# Mutating a nanobody against a nuclear transport factor 2 family protein

The target is a nuclear transport factor 2 family protein from Gammaproteobacteria.

Target sequence: MSDEAKIRKIMELYTIGTYEGDANKLHQSFHPKAVMNGYLMGELMIATPDPFIEEMCKAPIKNATTDYKGEITYIDIAGKVATVILKEIGFPGGLSFTNYFHLIDDGSGWKIISKAFNSTP

Starting nanobody, numbered sequentially rather than by an antibody scheme: QVQLQESGGGLVQPGGSLTLSCAASGYTSGILDMGWFRQAPGKENEGVAAINVKYGSTTYADSVKGRFTISRDNAKDTVYLRMNSLKPEDTAIYYCASLTILPNGRGFKRYWGQGTQVTVSS

Predicted starting complex, target first:
Amino acid sequence: MSDEAKIRKIMELYTIGTYEGDANKLHQSFHPKAVMNGYLMGELMIATPDPFIEEMCKAPIKNATTDYKGEITYIDIAGKVATVILKEIGFPGGLSFTNYFHLIDDGSGWKIISKAFNSTP
Amino acid sequence: QVQLQESGGGLVQPGGSLTLSCAASGYTSGILDMGWFRQAPGKENEGVAAINVKYGSTTYADSVKGRFTISRDNAKDTVYLRMNSLKPEDTAIYYCASLTILPNGRGFKRYWGQGTQVTVSS
Repeated sequence: MSDEAKIRKIMELYTIGTYEGDANKLHQSFHPKAVMNGYLMGELMIATPDPFIEEMCKAPIKNATTDYKGEITYIDIAGKVATVILKEIGFPGGLSFTNYFHLIDDGSGWKIISKAFNSTP
Repeated sequence: QVQLQESGGGLVQPGGSLTLSCAASGYTSGILDMGWFRQAPGKENEGVAAINVKYGSTTYADSVKGRFTISRDNAKDTVYLRMNSLKPEDTAIYYCASLTILPNGRGFKRYWGQGTQVTVSS
């Protein structure tokens, strides 16, 4: 399996885990030391994935809407690091996100090491 | 922590109107949006309407567009759901909810009220 195919599988764990509120899939997609930073409705977040995973599990998107969709619009691989841009739509309240992911293969497989995001609105 | 208190539910005839209110207290400075979800017997929870605190933009479920209006009193951290032309299908427990950023931006949470019953019955 190519590195691109492996990275796309990681992004699938992330999107499916987010929609279903599946903590196992979400934890598998993120590196244990990952950061998650961005703007949620104009408010700055400087965080880690754990609060996000906890909330997705407590209030899964699937229980509020079926409109959730994620699309990779950019992927670039340089050795054992990569960048992915993922556009998400269809969150409750009509939220959309642009996500800038960095991934790394630290010898244990590809994992998300950083997510920088911005919501619309 | 955010605390949400709903009021205004009740029994109404088809075609009638009700206005729900939801007052937020506690950590209200972190509230990003407020809105309403509903759960009818035997059905999943569904989003009804939401209002963005900063920009005032609103969203509605297709099933309530043109009949329901969400508004917010900025001075009181209170949102209202004016429900007109009520139908039996609108019968549900209505929950106020807020999407709230946690202190120092370390995460976010959705907070829920206890719910208020709306029954539309002839």

All structures here are computed, so every binding effect is a prediction rather than a measurement.

## Design 1: K54R and S57I

Both mutations lie in the binder's CDR2. Lys54 only grazes target Met41, Gly42 and Glu43, and Ser57 has no consistent partner. Of the two, the starting design and this variant, neither is predicted to be the clearly better binder.

Arg54 forms a salt bridge with target Glu43 and a hydrogen bond to the Gly42 backbone, while Ile57 rests on target Pro121. New contacts need not add up to a gain, and the start remains the running best.

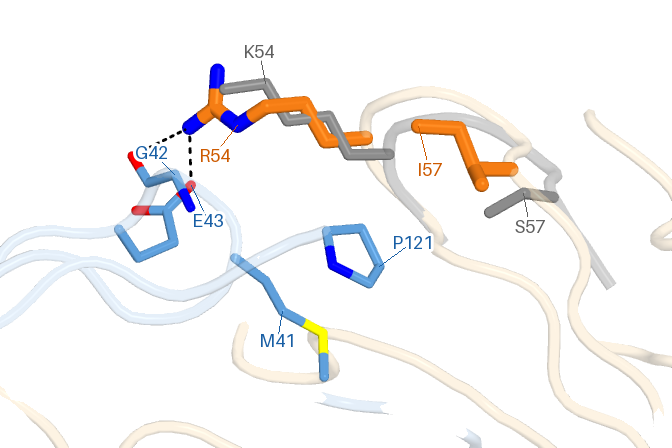
K54R and S57I near target Met41, Gly42, Glu43 and Pro121, with old side chains gray, new ones orange and target residues blue. Throughout, dashed lines are the polar contacts of just the one model drawn; only those that persist from model to model count as bonds in the text.

## Design 2: I101W

Ile101, in the binder's CDR3, lies against target Glu43 and Met45. I101W renders the binder far less potent at binding the target, by prediction.

The variant cannot be placed reliably, so its contacts are unknown. The indole ring may be too large for the space isoleucine fills.

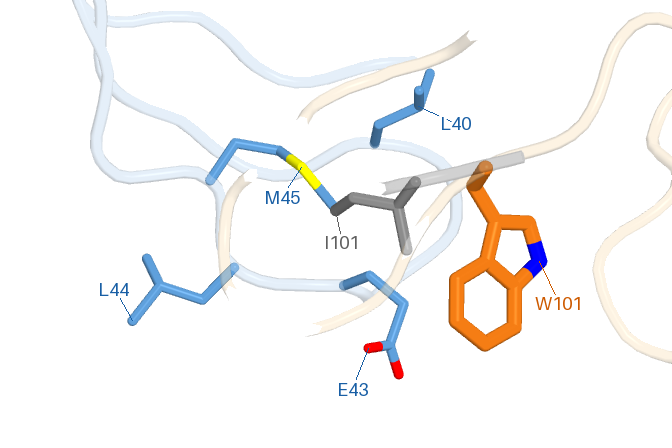
I101W beside target Leu40, Glu43, Leu44 and Met45.

## Design 3: L99F and F108L

In CDR3, Leu99 brushes target Leu40, Met41 and Leu95, while Phe108 nestles among target Leu40, Met45, Phe52, Glu55 and Met56. Engineered into the running best, the pair loosens predicted binding.

No dependable pose emerges. Leucine might fill the largely hydrophobic patch around position 108 less well than a ring does, but this design cannot separate the two mutations.

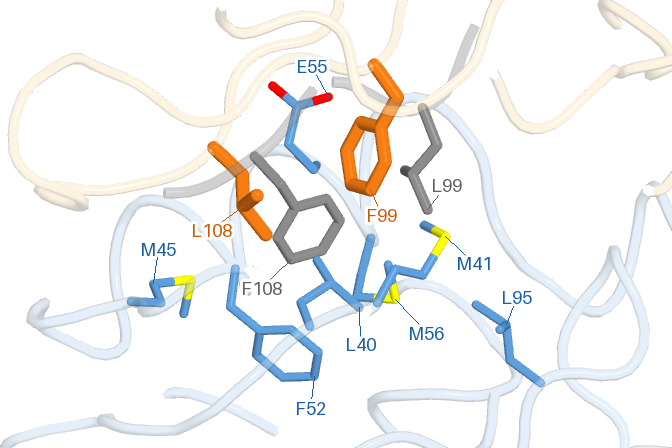
L99F and F108L with target Leu40, Met45, Phe52, Met56 and Leu95.

## Design 4: L99I

Here binder Leu99, with its faint contacts to target Leu40, Met41 and Leu95, changes alone. The way I read the prediction, L99I is a loss for binding.

Ile99 does pack against target Met41, so the contacts do not explain the loss. Branching next to the backbone may suit this position poorly.

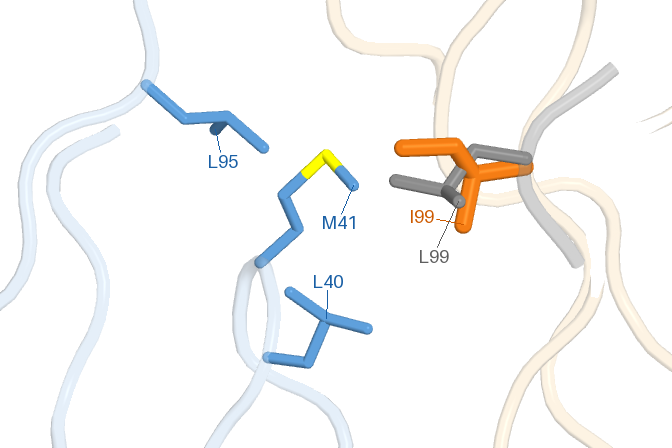
L99I near target Leu40, Met41 and Leu95.

## Design 5: I101L

Binder Ile101, which touches target Glu43 and Met45, becomes its isomer leucine. With I101L tried, binding drops, per model.

Leu101 keeps the Glu43 contact but not the one with Met45. Since size and hydrophobicity hardly change, shape probably matters here.

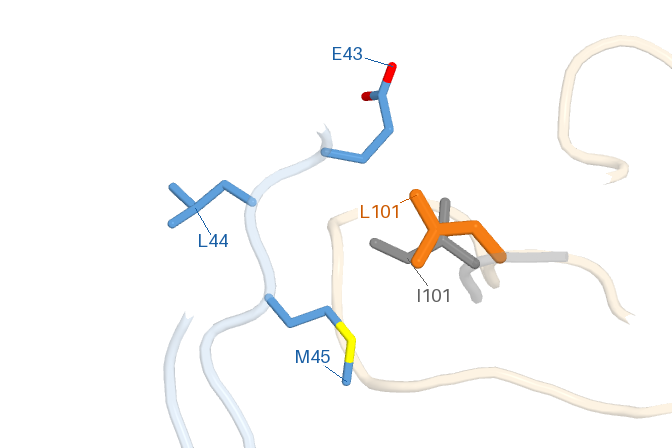
I101L alongside target Glu43, Leu44 and Met45.

## Design 6: G107R and F108Y

In CDR3, Gly107 skims target Met45, Ala47 and Pro51, and Phe108 occupies the patch around target Phe52 and Met56. These mutations yield a binder expected to grip the target far less firmly than the running best.

Its placement is uncertain. Arginine could crowd a close approach, or the tyrosine hydroxyl could be costly to bury among nonpolar groups.

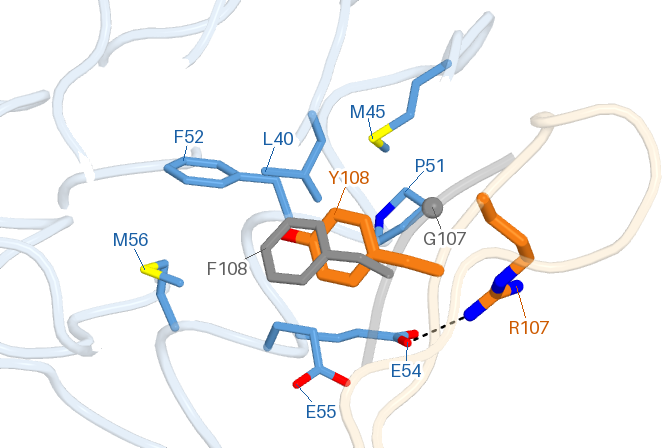
G107R and F108Y with target Met45, Pro51, Phe52, Glu55 and Met56.

## Design 7: I101T and R106Q

Binder Ile101 leans on target Glu43 and Met45, while Arg106, also in CDR3, lightly meets target Ile46, Ala47 and Pro51. Between the running best and this variant, the better predicted binder is the running best.

There is no trustworthy pose to inspect. Threonine keeps isoleucine's branching but offers less nonpolar surface, a plausible cost, though R106Q may also contribute.

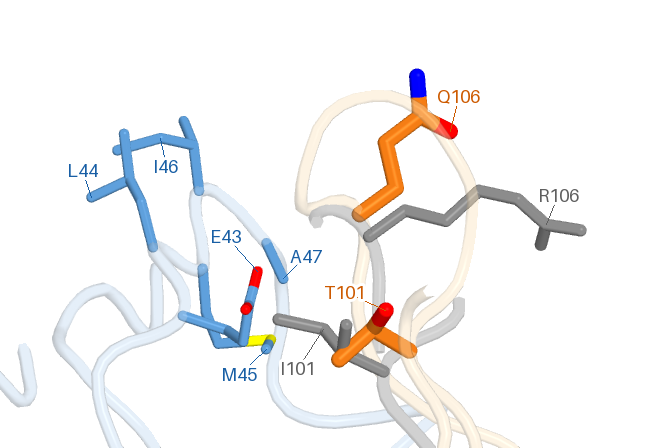
I101T and R106Q along target Glu43 through Ala47.

## Design 8: G107I

Binder Gly107, just within reach of target Met45, Ala47 and Pro51, now changes by itself. G107I renders the modeled binder much less potent at binding the target.

The complex is too uncertain to assign contacts. The loop may need glycine's small size or backbone freedom here, which would also fit design 6.

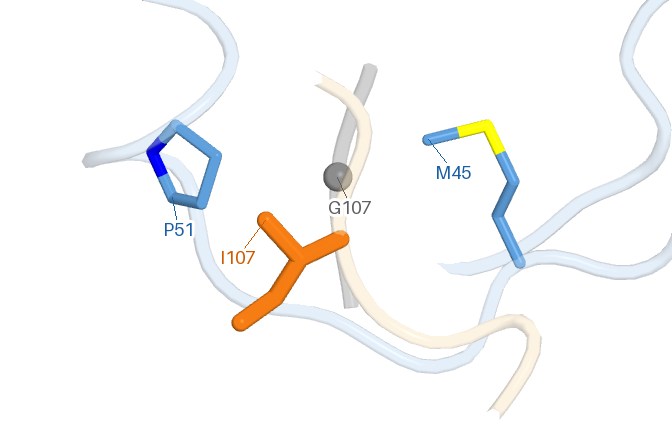
G107I near target Met45 and Pro51.

## Design 9: G105V

Gly105 in CDR3 makes a backbone-to-backbone hydrogen bond with Ile46, on a target strand. Built into the running best, G105V greatly loosens computed binding.

The variant has no reliable pose. Valine branches at its beta carbon and restricts the backbone, which may prevent the conformation needed to pair with the strand.

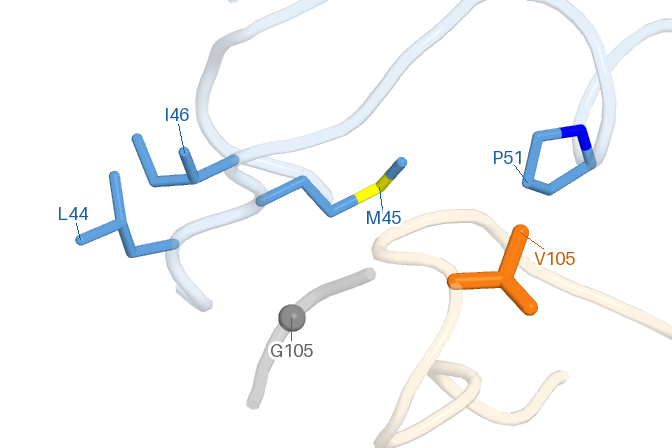
G105V, laid onto the earlier design's pose, with target Leu44, Met45, Ile46 and Pro51.

## Design 10: S57I and R110H

The running best is still the start, where Ser57 in CDR2 lacks a stable contact and Arg110 in CDR3 has a backbone hydrogen bond to target Glu55. As I see it, this pair is a predicted gain for binding.

His110 keeps that bond, adds another to Glu55 and packs against target Ala59. Ile57 again meets target Pro121. The compact imidazole may fit well beside the target helix, while isoleucine offers proline a nonpolar partner. Design 1 hints that S57I is insufficient, but neither mutation is tested alone. Both carry forward.

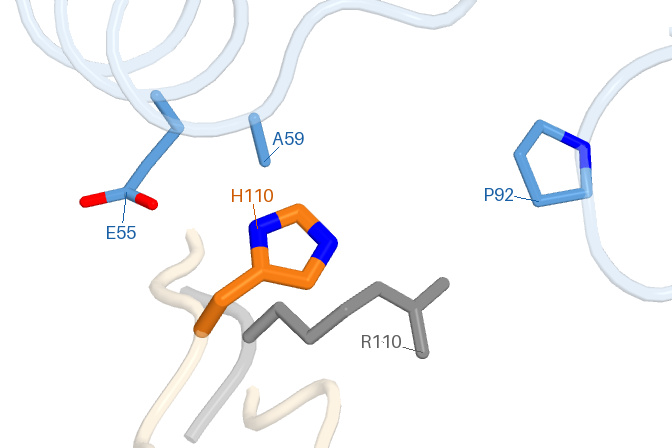
R110H with target Glu55, Ala59 and Pro92.

## Design 11: D33V

In the new running best, Asp33 of CDR1 makes only glancing contact with target Met41. On trying D33V, binding rises, per model.

Val33 itself just brushes target Pro92, Gly93 and Leu95. However, binder Ala50 now packs against Pro92, and binder Asn52 both touches Gly93 and hydrogen-bonds to its backbone. Removing a charge that is expensive to bury may let CDR2 settle onto this target loop. D33V is kept.

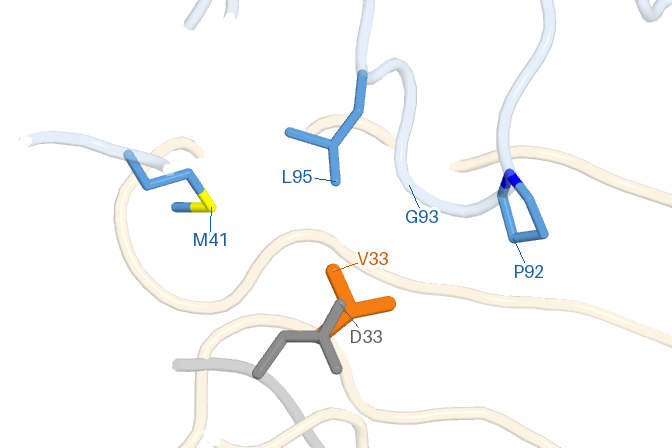
D33V near target Met41, Pro92, Gly93 and Leu95.

## Design 12: G105N

Binder Gly105, the backbone partner of target Ile46, becomes asparagine. G105N yields a binder predicted to grip the target about as firmly as the running best.

Asn105 preserves the hydrogen bond and packs against target Leu44 and Ile46, while binder Ile101 loses touch with target Leu40. Asparagine adopts glycine-like backbone angles more readily than valine, which may explain the contrast with design 9. The running best keeps glycine.

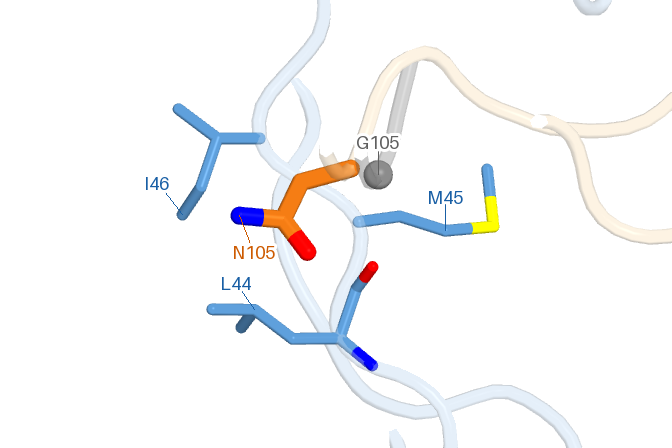
G105N beside target Leu44, Met45 and Ile46.

## Design 13: I57S and K109E

Binder Ile57 rests on target Gly93 and Pro121. Lys109 in CDR3 forms a salt bridge with target Glu55 but also sits near the positive target Lys58. Of the running best and this variant, the better modeled binder is the running best, by a wide margin.

Ser57 hydrogen-bonds to the Gly93 backbone but gives up Pro121, and binder Asn52 loses its hold on Gly93. Glu109 puts a negative charge beside Glu55. Lost packing and charge repulsion could both contribute.

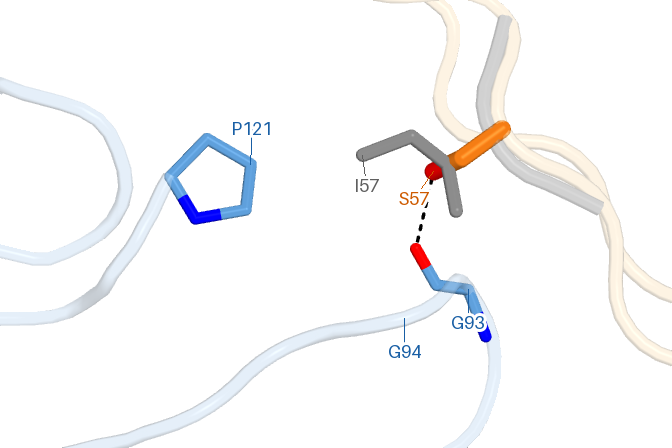
I57S with target Gly93, Gly94 and Pro121.

## Design 14: L99T and F108Y

In the running best, Leu99 grazes target Leu95, and Phe108 lies against target Phe52 and Glu55. Together, L99T and F108Y render the binder far less potent in predicted binding.

Thr99 finds no lasting partner, Tyr108 retains only Glu55, and binder Ile101 loses target Leu40. Both mutations add hydroxyls where nonpolar surface seems preferred. F108Y has now appeared in two large losses, though never alone.

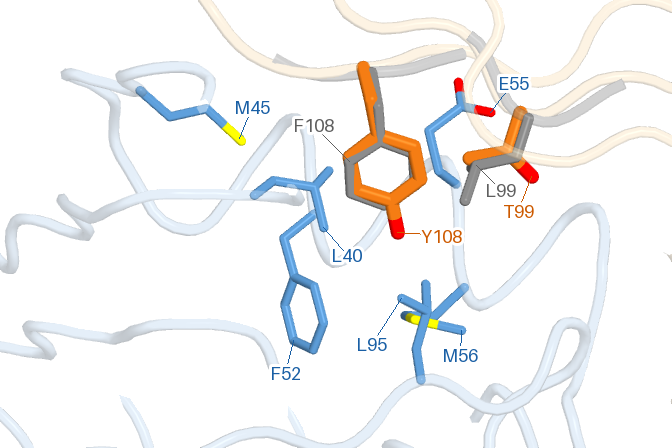
L99T and F108Y with target Leu40, Phe52, Glu55, Met56 and Leu95.

## Design 15: L99F

Binder Leu99, in marginal contact with target Leu95, becomes phenylalanine, this time with Phe108 intact. Engineered into the running best, L99F tightens predicted binding.

Phe99 packs against target Leu40 and Leu95, and binder Val33 gains target Gly93, although binder Ile101 loses target Met45. The ring appears to span a hydrophobic gap that leucine leaves open. The loss in design 3 may therefore reflect F108L or the different background. L99F joins the running best.

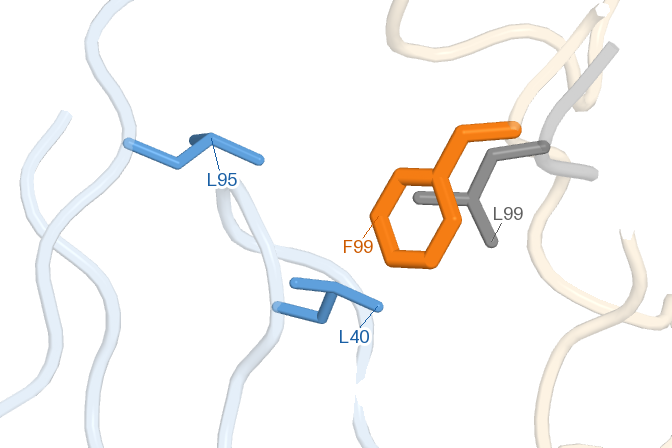
L99F with target Leu40 and Leu95.

## Design 16: Y55G and I57T

In CDR2, Tyr55 covers target Met41 and Pro121, and Ile57 contacts target Gly93 and Pro121. To my eye, the pair is a loss for computed binding.

Gly55 makes no persistent contact, and Thr57 only skims target Gly93 and Gly94. Binder Lys54 picks up target Met41, but binder Val33 and Phe99 lose Gly93 and Leu95, respectively. Uncovering Pro121 is a likely cost, and either mutation could share in it.

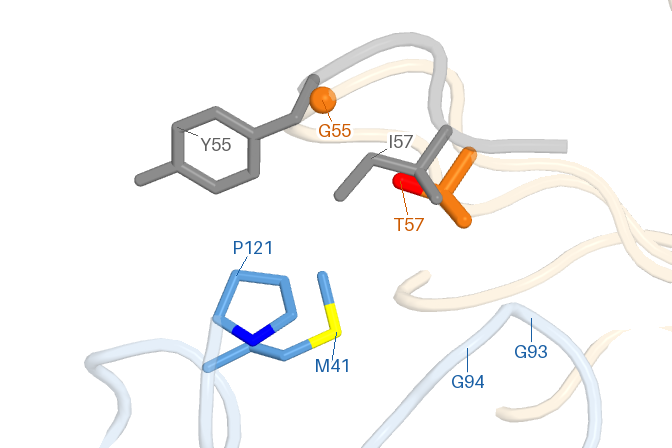
Y55G and I57T near target Met41, Gly93, Gly94 and Pro121.

## Design 17: F99W

Binder Phe99, which bridges target Leu40 and Leu95, becomes the larger tryptophan. With F99W tried, modeled binding drops.

Trp99 reaches target Phe91, Leu95 and Phe97, and binder Val33 gains target Pro92, but position 99 no longer meets Leu40. The contacts alone do not settle why this is worse. Perhaps the indole fits only by abandoning the bridge that phenylalanine makes.

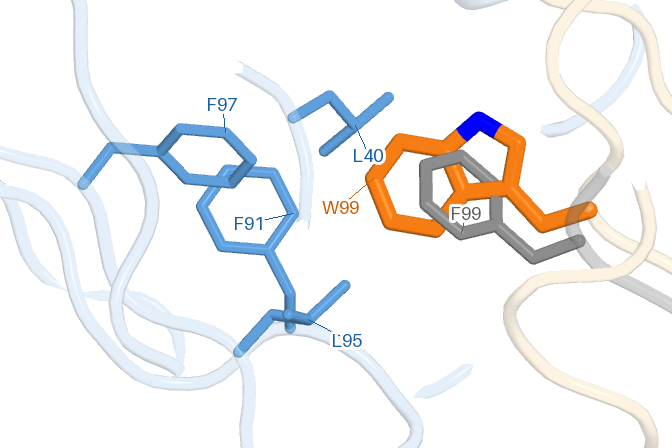
F99W among target Leu40, Phe91, Leu95 and Phe97.

## Design 18: L32V and I51T

Leu32 in CDR1 packs against target Leu40 and Met41, while Ile51 in CDR2 scarcely reaches target Gly93. The two mutations yield a binder expected to grip the target less firmly than the running best.

Val32 keeps only Met41, and Thr51 stays peripheral. Contacts shift elsewhere too: binder Phe108 trades target Met56 for Met45, and binder Phe99 loses target Leu95. Valine may be too short, or threonine may unsettle CDR2. Neither is kept.

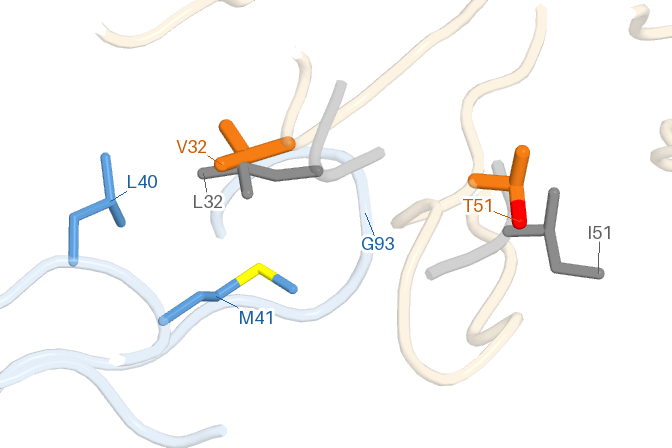
L32V and I51T with target Leu40, Met41 and Gly93.

## The overall best and what the target wants

Design 15 is the overall best, carrying D33V, S57I, L99F and R110H. It is predicted to bind far better than the start, and its interface is modeled with confidence.

Final sequence: QVQLQESGGGLVQPGGSLTLSCAASGYTSGILVMGWFRQAPGKENEGVAAINVKYGITTYADSVKGRFTISRDNAKDTVYLRMNSLKPEDTAIYYCASFTILPNGRGFKHYWGQGTQVTVSS

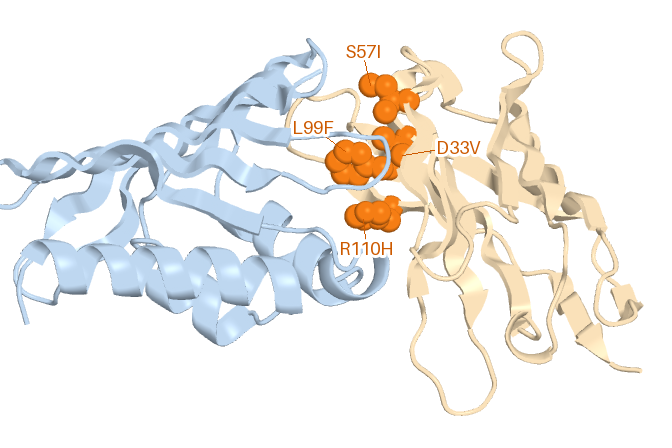
The whole final complex, with the target pale blue, the binder pale orange and side chains that differ from the start as orange spheres.

The predictions favor a closely fitted hydrophobic center, with binder Leu32, Phe99 and Ile101 gathered around target Leu40. Phenylalanine does best among the residues tried at 99, and isoleucine at 101. Phe108 against target Phe52 and Met56 also looks worth keeping, although it is only ever changed in pairs.

Around the target's Pro92–Leu95 loop and Pro121, they favor a small nonpolar residue at binder position 33 and substantial side chains such as Tyr55 and Ile57, with binder Asn52 and Thr59 hydrogen-bonding to the target Gly93 backbone. Target Glu55 appears well served by binder His110 and Lys109. Binder position 105 should preserve its backbone bond to target Ile46, as glycine and asparagine both do.

The predictions argue against tryptophan at binder position 99 or 101, beta-branched residues at 99 or 105, and bulk in place of Gly107. More tentatively, because the evidence comes from paired mutations, they also disfavor a hydroxyl at 108, a negative charge at 109 and shorter side chains at 32, 55 or 57.